# Nanobody mutations at a helix, strand and loop site on an Alteromonadaceae SDR

This site on the short-chain dehydrogenase/reductase SDR from Alteromonadaceae poses a mixed chemical problem. A loop, a short strand and a helix present nonpolar side chains among acids and glutamines, so a binder has to cover greasy surface while accommodating groups that prefer water. All structures and binding effects described here are computed estimates that have not been tested by experiment.

Target sequence: MSADIRLDFSNKRALVIGSEKGIGAAVKHQLLNAGCDVVGTSRTTTDDPSVLPLDLSNAESVDAFIQCIEQDFTFDYLIHNAGIILPEPADMLSADAIKTVCDVNLVSPLKILSAVAGQMKSRKHGKIVGIASIASVVSKPNSVVYSSSKSGFVGALRSLAVELAEYGILVNSVSPGPTSTEMIERWVSDEKQKEIARTIPLKRLACVDDIANVVLFLCSDLNTYITAQNIIVDGGFTST

Starting nanobody (VHH): EVQLVESGGGLVQAGGSLRLSCVASGIKFSSYSGAWYRQPPGNERDWVATIMGNTPFYADSVKGRFTVSRDNAKNTLYLQMNSLEPEDTATYYCWDFKHMIWGQGTLVTVSS

Folding the sequences together gives this model.
């Protein structure tokens, strides 16, 4: 069945952190198609002038980015999508991996959330969606640092939501389950992907649009009362 | 009319230097962000450099040779281009992130 409902984001501006790959790219494309102006970010060079450079592992890059968005922009929506995983056995965690994963997935996002929250609070307007992971609620081997960072990110968004609610600002996280991204398609065999799909009640990996649809709904005018929630979008994976 | 006007282009021999300027009219240029792009003949527009606050970012092809800067008192974005190569031949455009507008471009031709 074709979806005929269109969300209208005309005359709105979104900031999409990590807008050039995976779920972030799907969110950006859907927002643009719905009439929204989008300012994106990417760690790598891009010829798209609406995409600002941002390296979440680099404090100088993050500080420069924050200075820019505080002074030059106002946003109706923030979608925070960037994240990394560096799997390691629990008894062999490297200091470099701990720092990098925590900086990218939690520390730098906190700084960006704070800057955007400040402008939204002063205008009493805005919606924030952070892309977390089901790793925030369930765990698997070799993911101590990743699960810590994503759980911390969900906690940060919940706390921000409670504090900003009196200003009419809604803040939520979306926690995807196994999702077919460009990285998964390149680095995970078809056989392994089918094995993962069998563990999901819906019997398939999510596509990036399954996640982006929820993000757009949470940012839309249809969302008048969902805040401080961690919305699991996983095809039933975590309920079995 | 609101526009960005680039100047300082021209013909220069390889190894030479040029300084491009971009001045806003009808608006105040962004105080905290700006970028330079270039369009080589017959090609698409490529990113060259961005400045955000006091932090510059460069394409790999120009690192160490080009410097982006701004003078907020003069409402001007600059691109200092040193050690120019024939591959740097292009029309150079400035971009203002705040207003999301392009300049009209200035041609740089680097002869061998």

Numbering is sequential along each chain and does not follow an antibody scheme. Each variant is made from the current lead and compared with it.

## S33A

S33A, in CDR1, leaves predicted affinity about the same. Ser33 hydrogen-bonds to target Asp72, whereas alanine only grazes target Leu52, Cys68 and Asp72. That bond seems to be worth little, perhaps because water can replace it. The starting design remains the current lead.

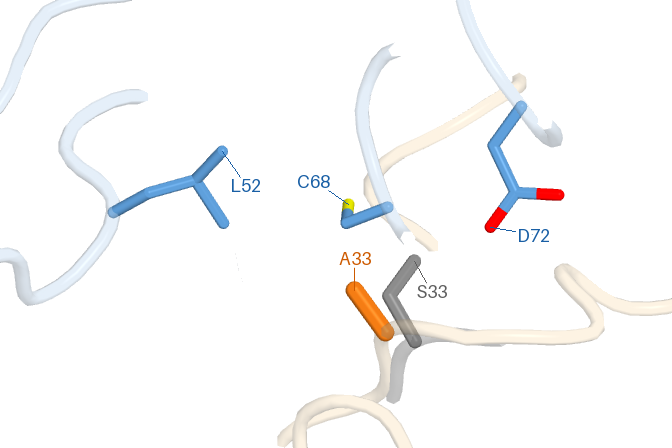
S33A beside target Leu52, Cys68 and Asp72, with the old side chain in gray, the new one in orange and target residues in blue. Each close-up shows one of several predicted models, with close polar atoms joined by dashes; only those that persist from model to model count as bonds in the text.

## S31N

The CDR1 mutation S31N comes out level in the prediction. Neither serine nor the larger asparagine makes a lasting contact with the target, so the new amide apparently has no partner. Ser31 stays.

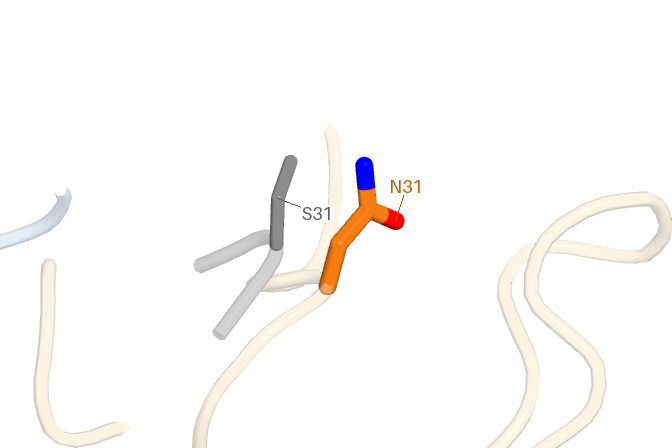
S31N, with no target residue near enough to be drawn.

## Y32K

Y32K, also in CDR1, is expected to make little difference to affinity. Tyr32 lies against Gln67 and Gln71 on the target helix, and lysine keeps only the Gln71 contact. The ring appears dispensable, but the added positive charge brings no evident benefit, and the mutation is dropped.

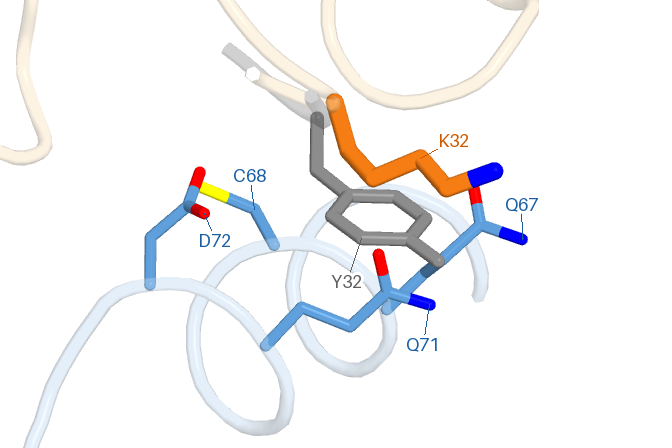
Y32K with target Gln67, Cys68, Gln71 and Asp72.

## F57P

With F57P in CDR2, the variant comes out far behind in the prediction. Phe57 rests on target Pro53, a favorable kind of pairing between an aromatic face and a proline ring. The variant cannot be placed reliably on the target, so its contacts are unknown. Losing the aromatic ring and constraining the backbone may both contribute. Phe57 is retained.

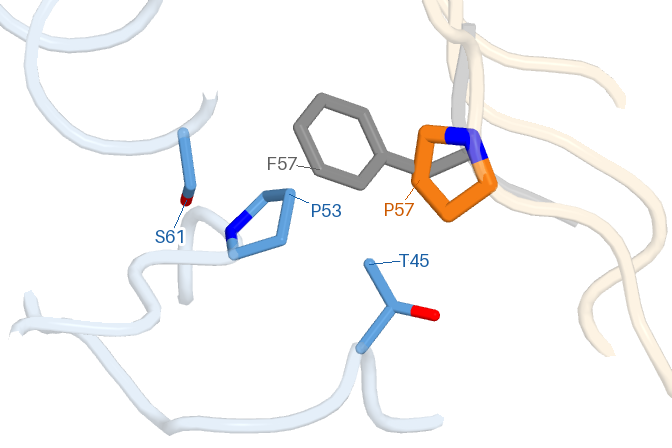
F57P with target Thr45, Pro53 and Ser61.

## W95Y

W95Y, in CDR3, is expected to reduce affinity. Trp95 both presses against target Pro49 and hydrogen-bonds to its backbone. Tyrosine preserves the packing but loses the bond, which suggests that the indole NH is positioned in a way the phenol hydroxyl cannot match. Trp95 stays.

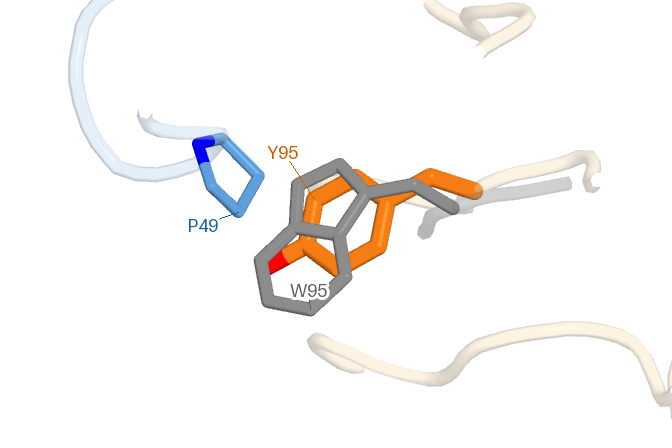
W95Y beside target Pro49.

## T55V

The CDR2 variant T55V comes out ahead in the prediction. Thr55 only brushes Glu60 and Ala64 on the target helix, while valine settles against both, and binder Phe57 gains a contact with target Ser61. Exchanging a hydroxyl for a methyl keeps the branched shape and probably suits the alanine and the hydrocarbon part of the glutamate better. This variant becomes the current lead.

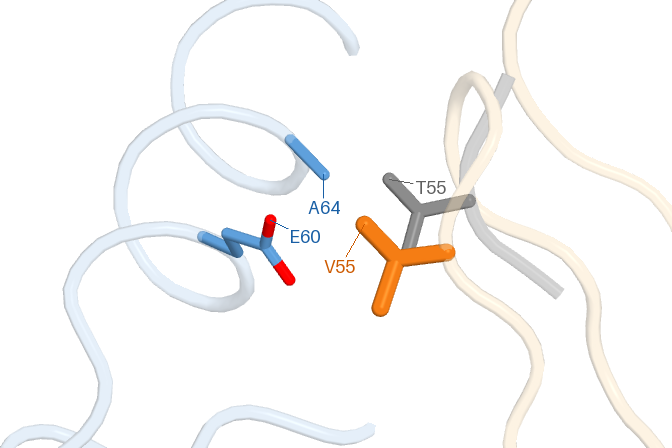
T55V with target Glu60 and Ala64.

## M52I

M52I, also in CDR2, is expected to enhance affinity. In the current lead, Met52 touches target Pro53, Phe65 and Cys68; isoleucine touches Pro53 and Ala64. The hydrogen bond from binder Ser33 to target Asp72 disappears, as does the contact of binder Phe57 with target Ser61.

The contacts alone do not explain the gain. One possibility is that a compact, branched side chain fits between strand and helix while giving up less freedom than flexible methionine. M52I joins T55V in the current lead.

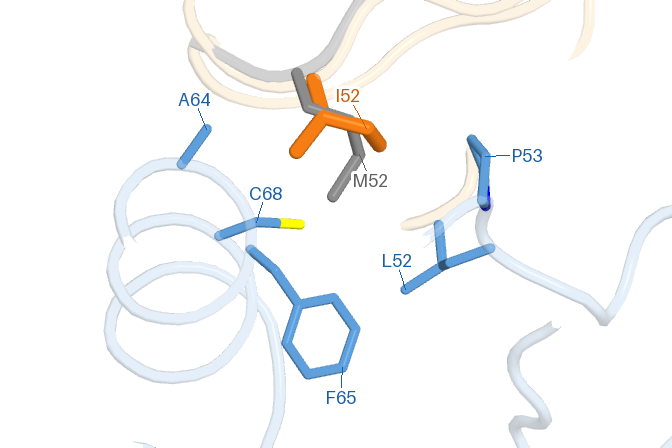
M52I among target Leu52, Pro53, Ala64, Phe65 and Cys68.

## S30F

Predicted affinity holds steady with S30F in CDR1. The serine's hydrogen bond to target Asp72 is lost, and phenylalanine finds no stable partner. Elsewhere, binder Tyr32 gains a hydrogen bond to target Gln67, and binder Phe97 reaches target Val51. These changes may offset the loss, or the original bond may matter little. Ser30 is kept.

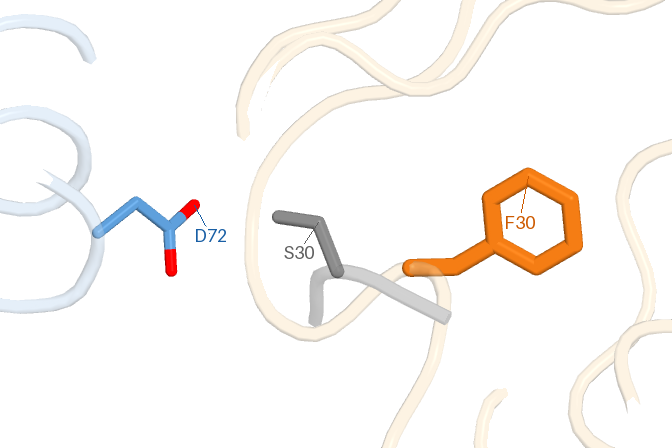
S30F with target Asp72.

## I52Y

I52Y, in CDR2, is expected to reduce affinity sharply. Isoleucine contacts target Pro53 and Ala64; tyrosine adds target Leu52, Phe65 and Cys68, plus a hydrogen bond to the Pro53 backbone. Binder Ser33 and Phe57 regain their links to target Asp72 and Ser61, respectively, while binder Tyr32 loses touch with target Cys68.

The richer set of contacts does not account for the result. The rigid ring may crowd the space, or its hydroxyl may be costly to strip of water. Ile52 stays.

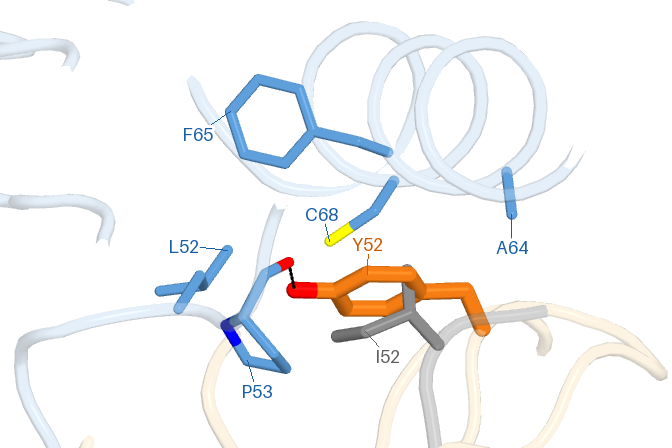
I52Y among target Leu52, Pro53, Ala64, Phe65 and Cys68.

## F57M

The prediction puts the CDR2 variant F57M far behind the current lead. Methionine lies against target Pro53 as phenylalanine does, so no lost partner explains the drop. Together with F57P, this suggests that the position needs a flat aromatic face as well as nonpolar character. The mutation is discarded.

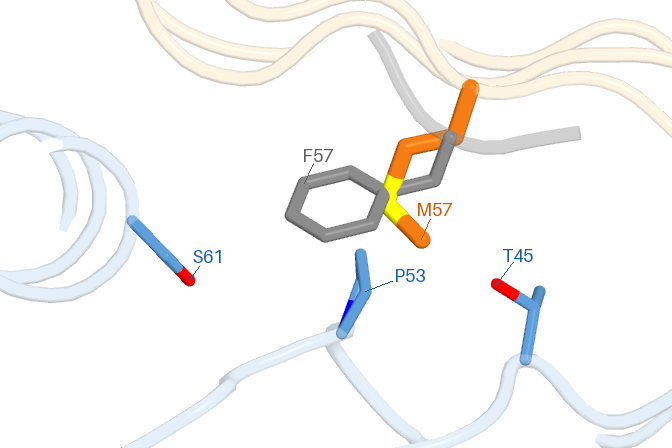
F57M with target Thr45, Pro53 and Ser61.

## Y32R

Y32R, in CDR1, comes out about even in the prediction. Arginine preserves the tyrosine's contacts with target Gln67, Cys68 and Gln71 and adds a hydrogen bond to Gln71. As with lysine, a long side chain seems able to stand in for the ring, and the new bond may merely replace one to water. Tyr32 remains.

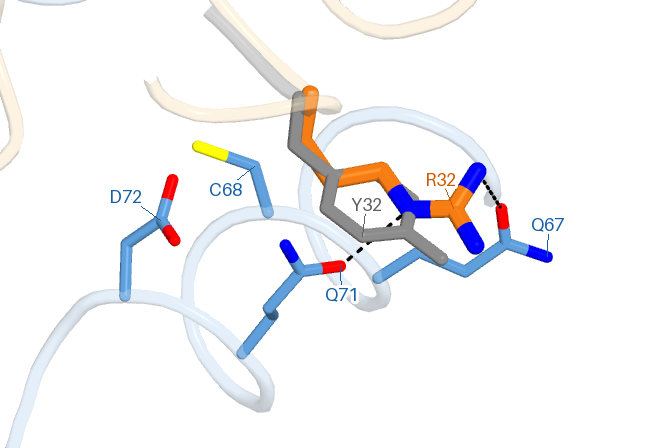
Y32R with target Gln67, Cys68, Gln71 and Asp72.

## F97Y

In CDR3, F97Y is expected to enhance affinity. Phe97 sits against target Leu52; tyrosine keeps that contact and extends to target Pro49. Binder Ile52 also picks up target Leu52. No new hydrogen bond appears, so the benefit probably comes from fuller coverage of the nonpolar surface where loop meets strand. F97Y is carried forward into the current lead.

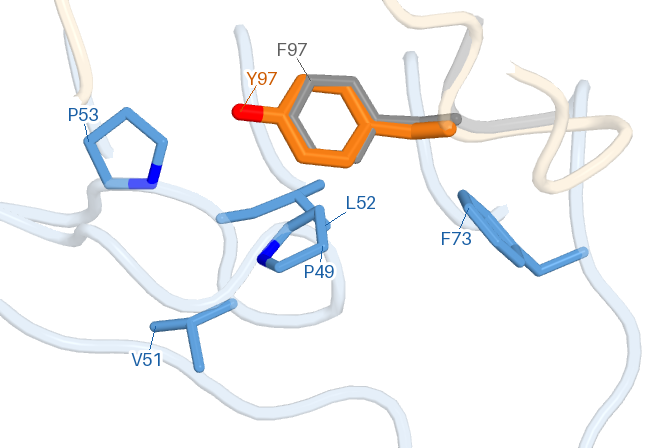
F97Y among target Pro49, Val51, Leu52, Pro53 and Phe73.

## G53P

The CDR2 variant G53P comes out behind in the prediction. Gly53 scarcely reaches target Ala64, whereas the new proline meets Ala64 and Gln67, and binder Ile52 gains target Cys68. The added packing does not explain the decline; proline may forbid a loop shape that glycine allows. Gly53 is retained.

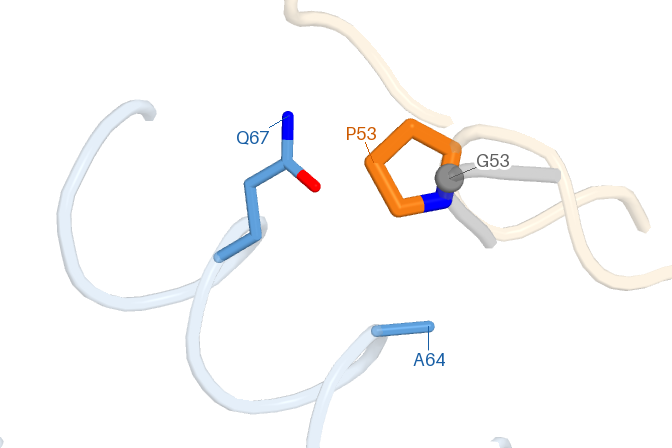
G53P with target Ala64 and Gln67.

## I52W

A large reduction in affinity is expected from I52W in CDR2. Ile52 fits against target Leu52, Pro53 and Ala64, but with tryptophan no trustworthy arrangement of the complex emerges. Both aromatic replacements fare poorly, which points to limited room for a broad, rigid side chain. The current lead keeps Ile52.

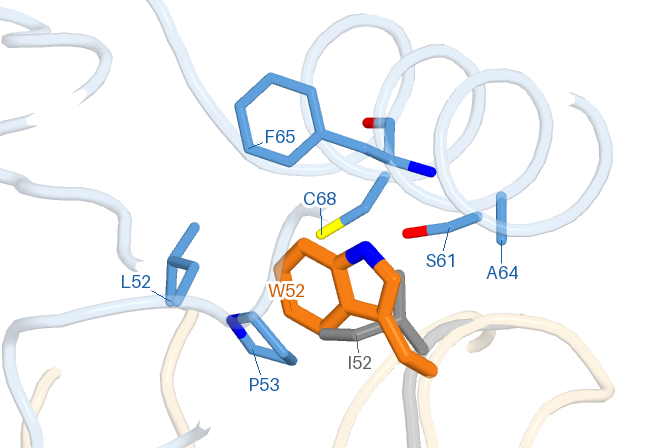
I52W among target Leu52, Pro53, Ser61, Ala64, Phe65 and Cys68.

## S33A with T55V, M52I and F97Y

Repeated in the current lead, the CDR1 mutation S33A again leaves predicted affinity essentially unchanged. Ser33 now only skims target Cys68 and Asp72, and alanine makes similarly faint contact with these and target Leu52. The hydroxyl appears unimportant in both settings. The mutation is not adopted.

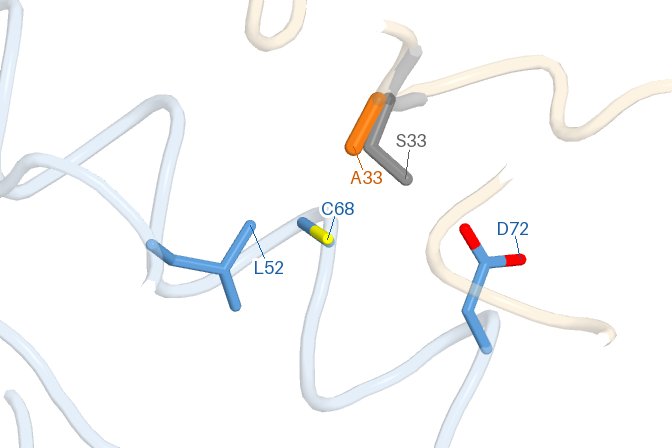
S33A with target Leu52, Cys68 and Asp72.

## M52I, T55V and F97Y together

The best design overall carries M52I, T55V and F97Y. It comes out far ahead of the starting nanobody in the prediction, and its interface is modeled with confidence.

Final sequence: EVQLVESGGGLVQAGGSLRLSCVASGIKFSSYSGAWYRQPPGNERDWVATIIGNVPFYADSVKGRFTVSRDNAKNTLYLQMNSLEPEDTATYYCWDYKHMIWGQGTLVTVSS

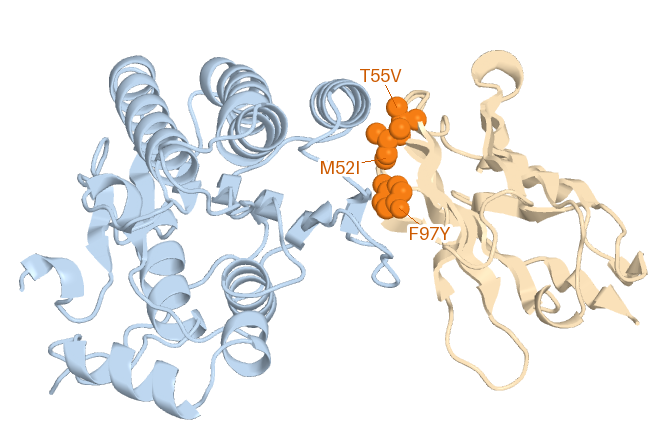
The whole final complex, with the target in pale blue, the binder in pale orange and the side chains that differ from the start as orange spheres.

## What the predictions favor

The predictions favor well-fitted coverage of target Pro49, Leu52, Pro53 and Ala64. In CDR2, this means compact, branched nonpolar side chains, Ile52 and Val55, alongside the aromatic Phe57. In CDR3, it means Trp95, with its hydrogen bond to the target Pro49 backbone, and Tyr97, spanning target Pro49 and Leu52. Binder Thr50 and the framework residues Tyr37, Trp47 and Trp102 also contact the target strand or loop, but no variant tests them.

Binder positions 30 to 33, toward the polar end of the target helix, tolerate the mutations tried, and neither added positive charge nor an extra hydrogen bond improves predicted affinity there. On the binder, the predictions argue against bulky aromatics at 52, proline at 53, proline or methionine at 57, and tyrosine at 95. Additional contacts seem to help only when the side chain suits both the available space and its own loop.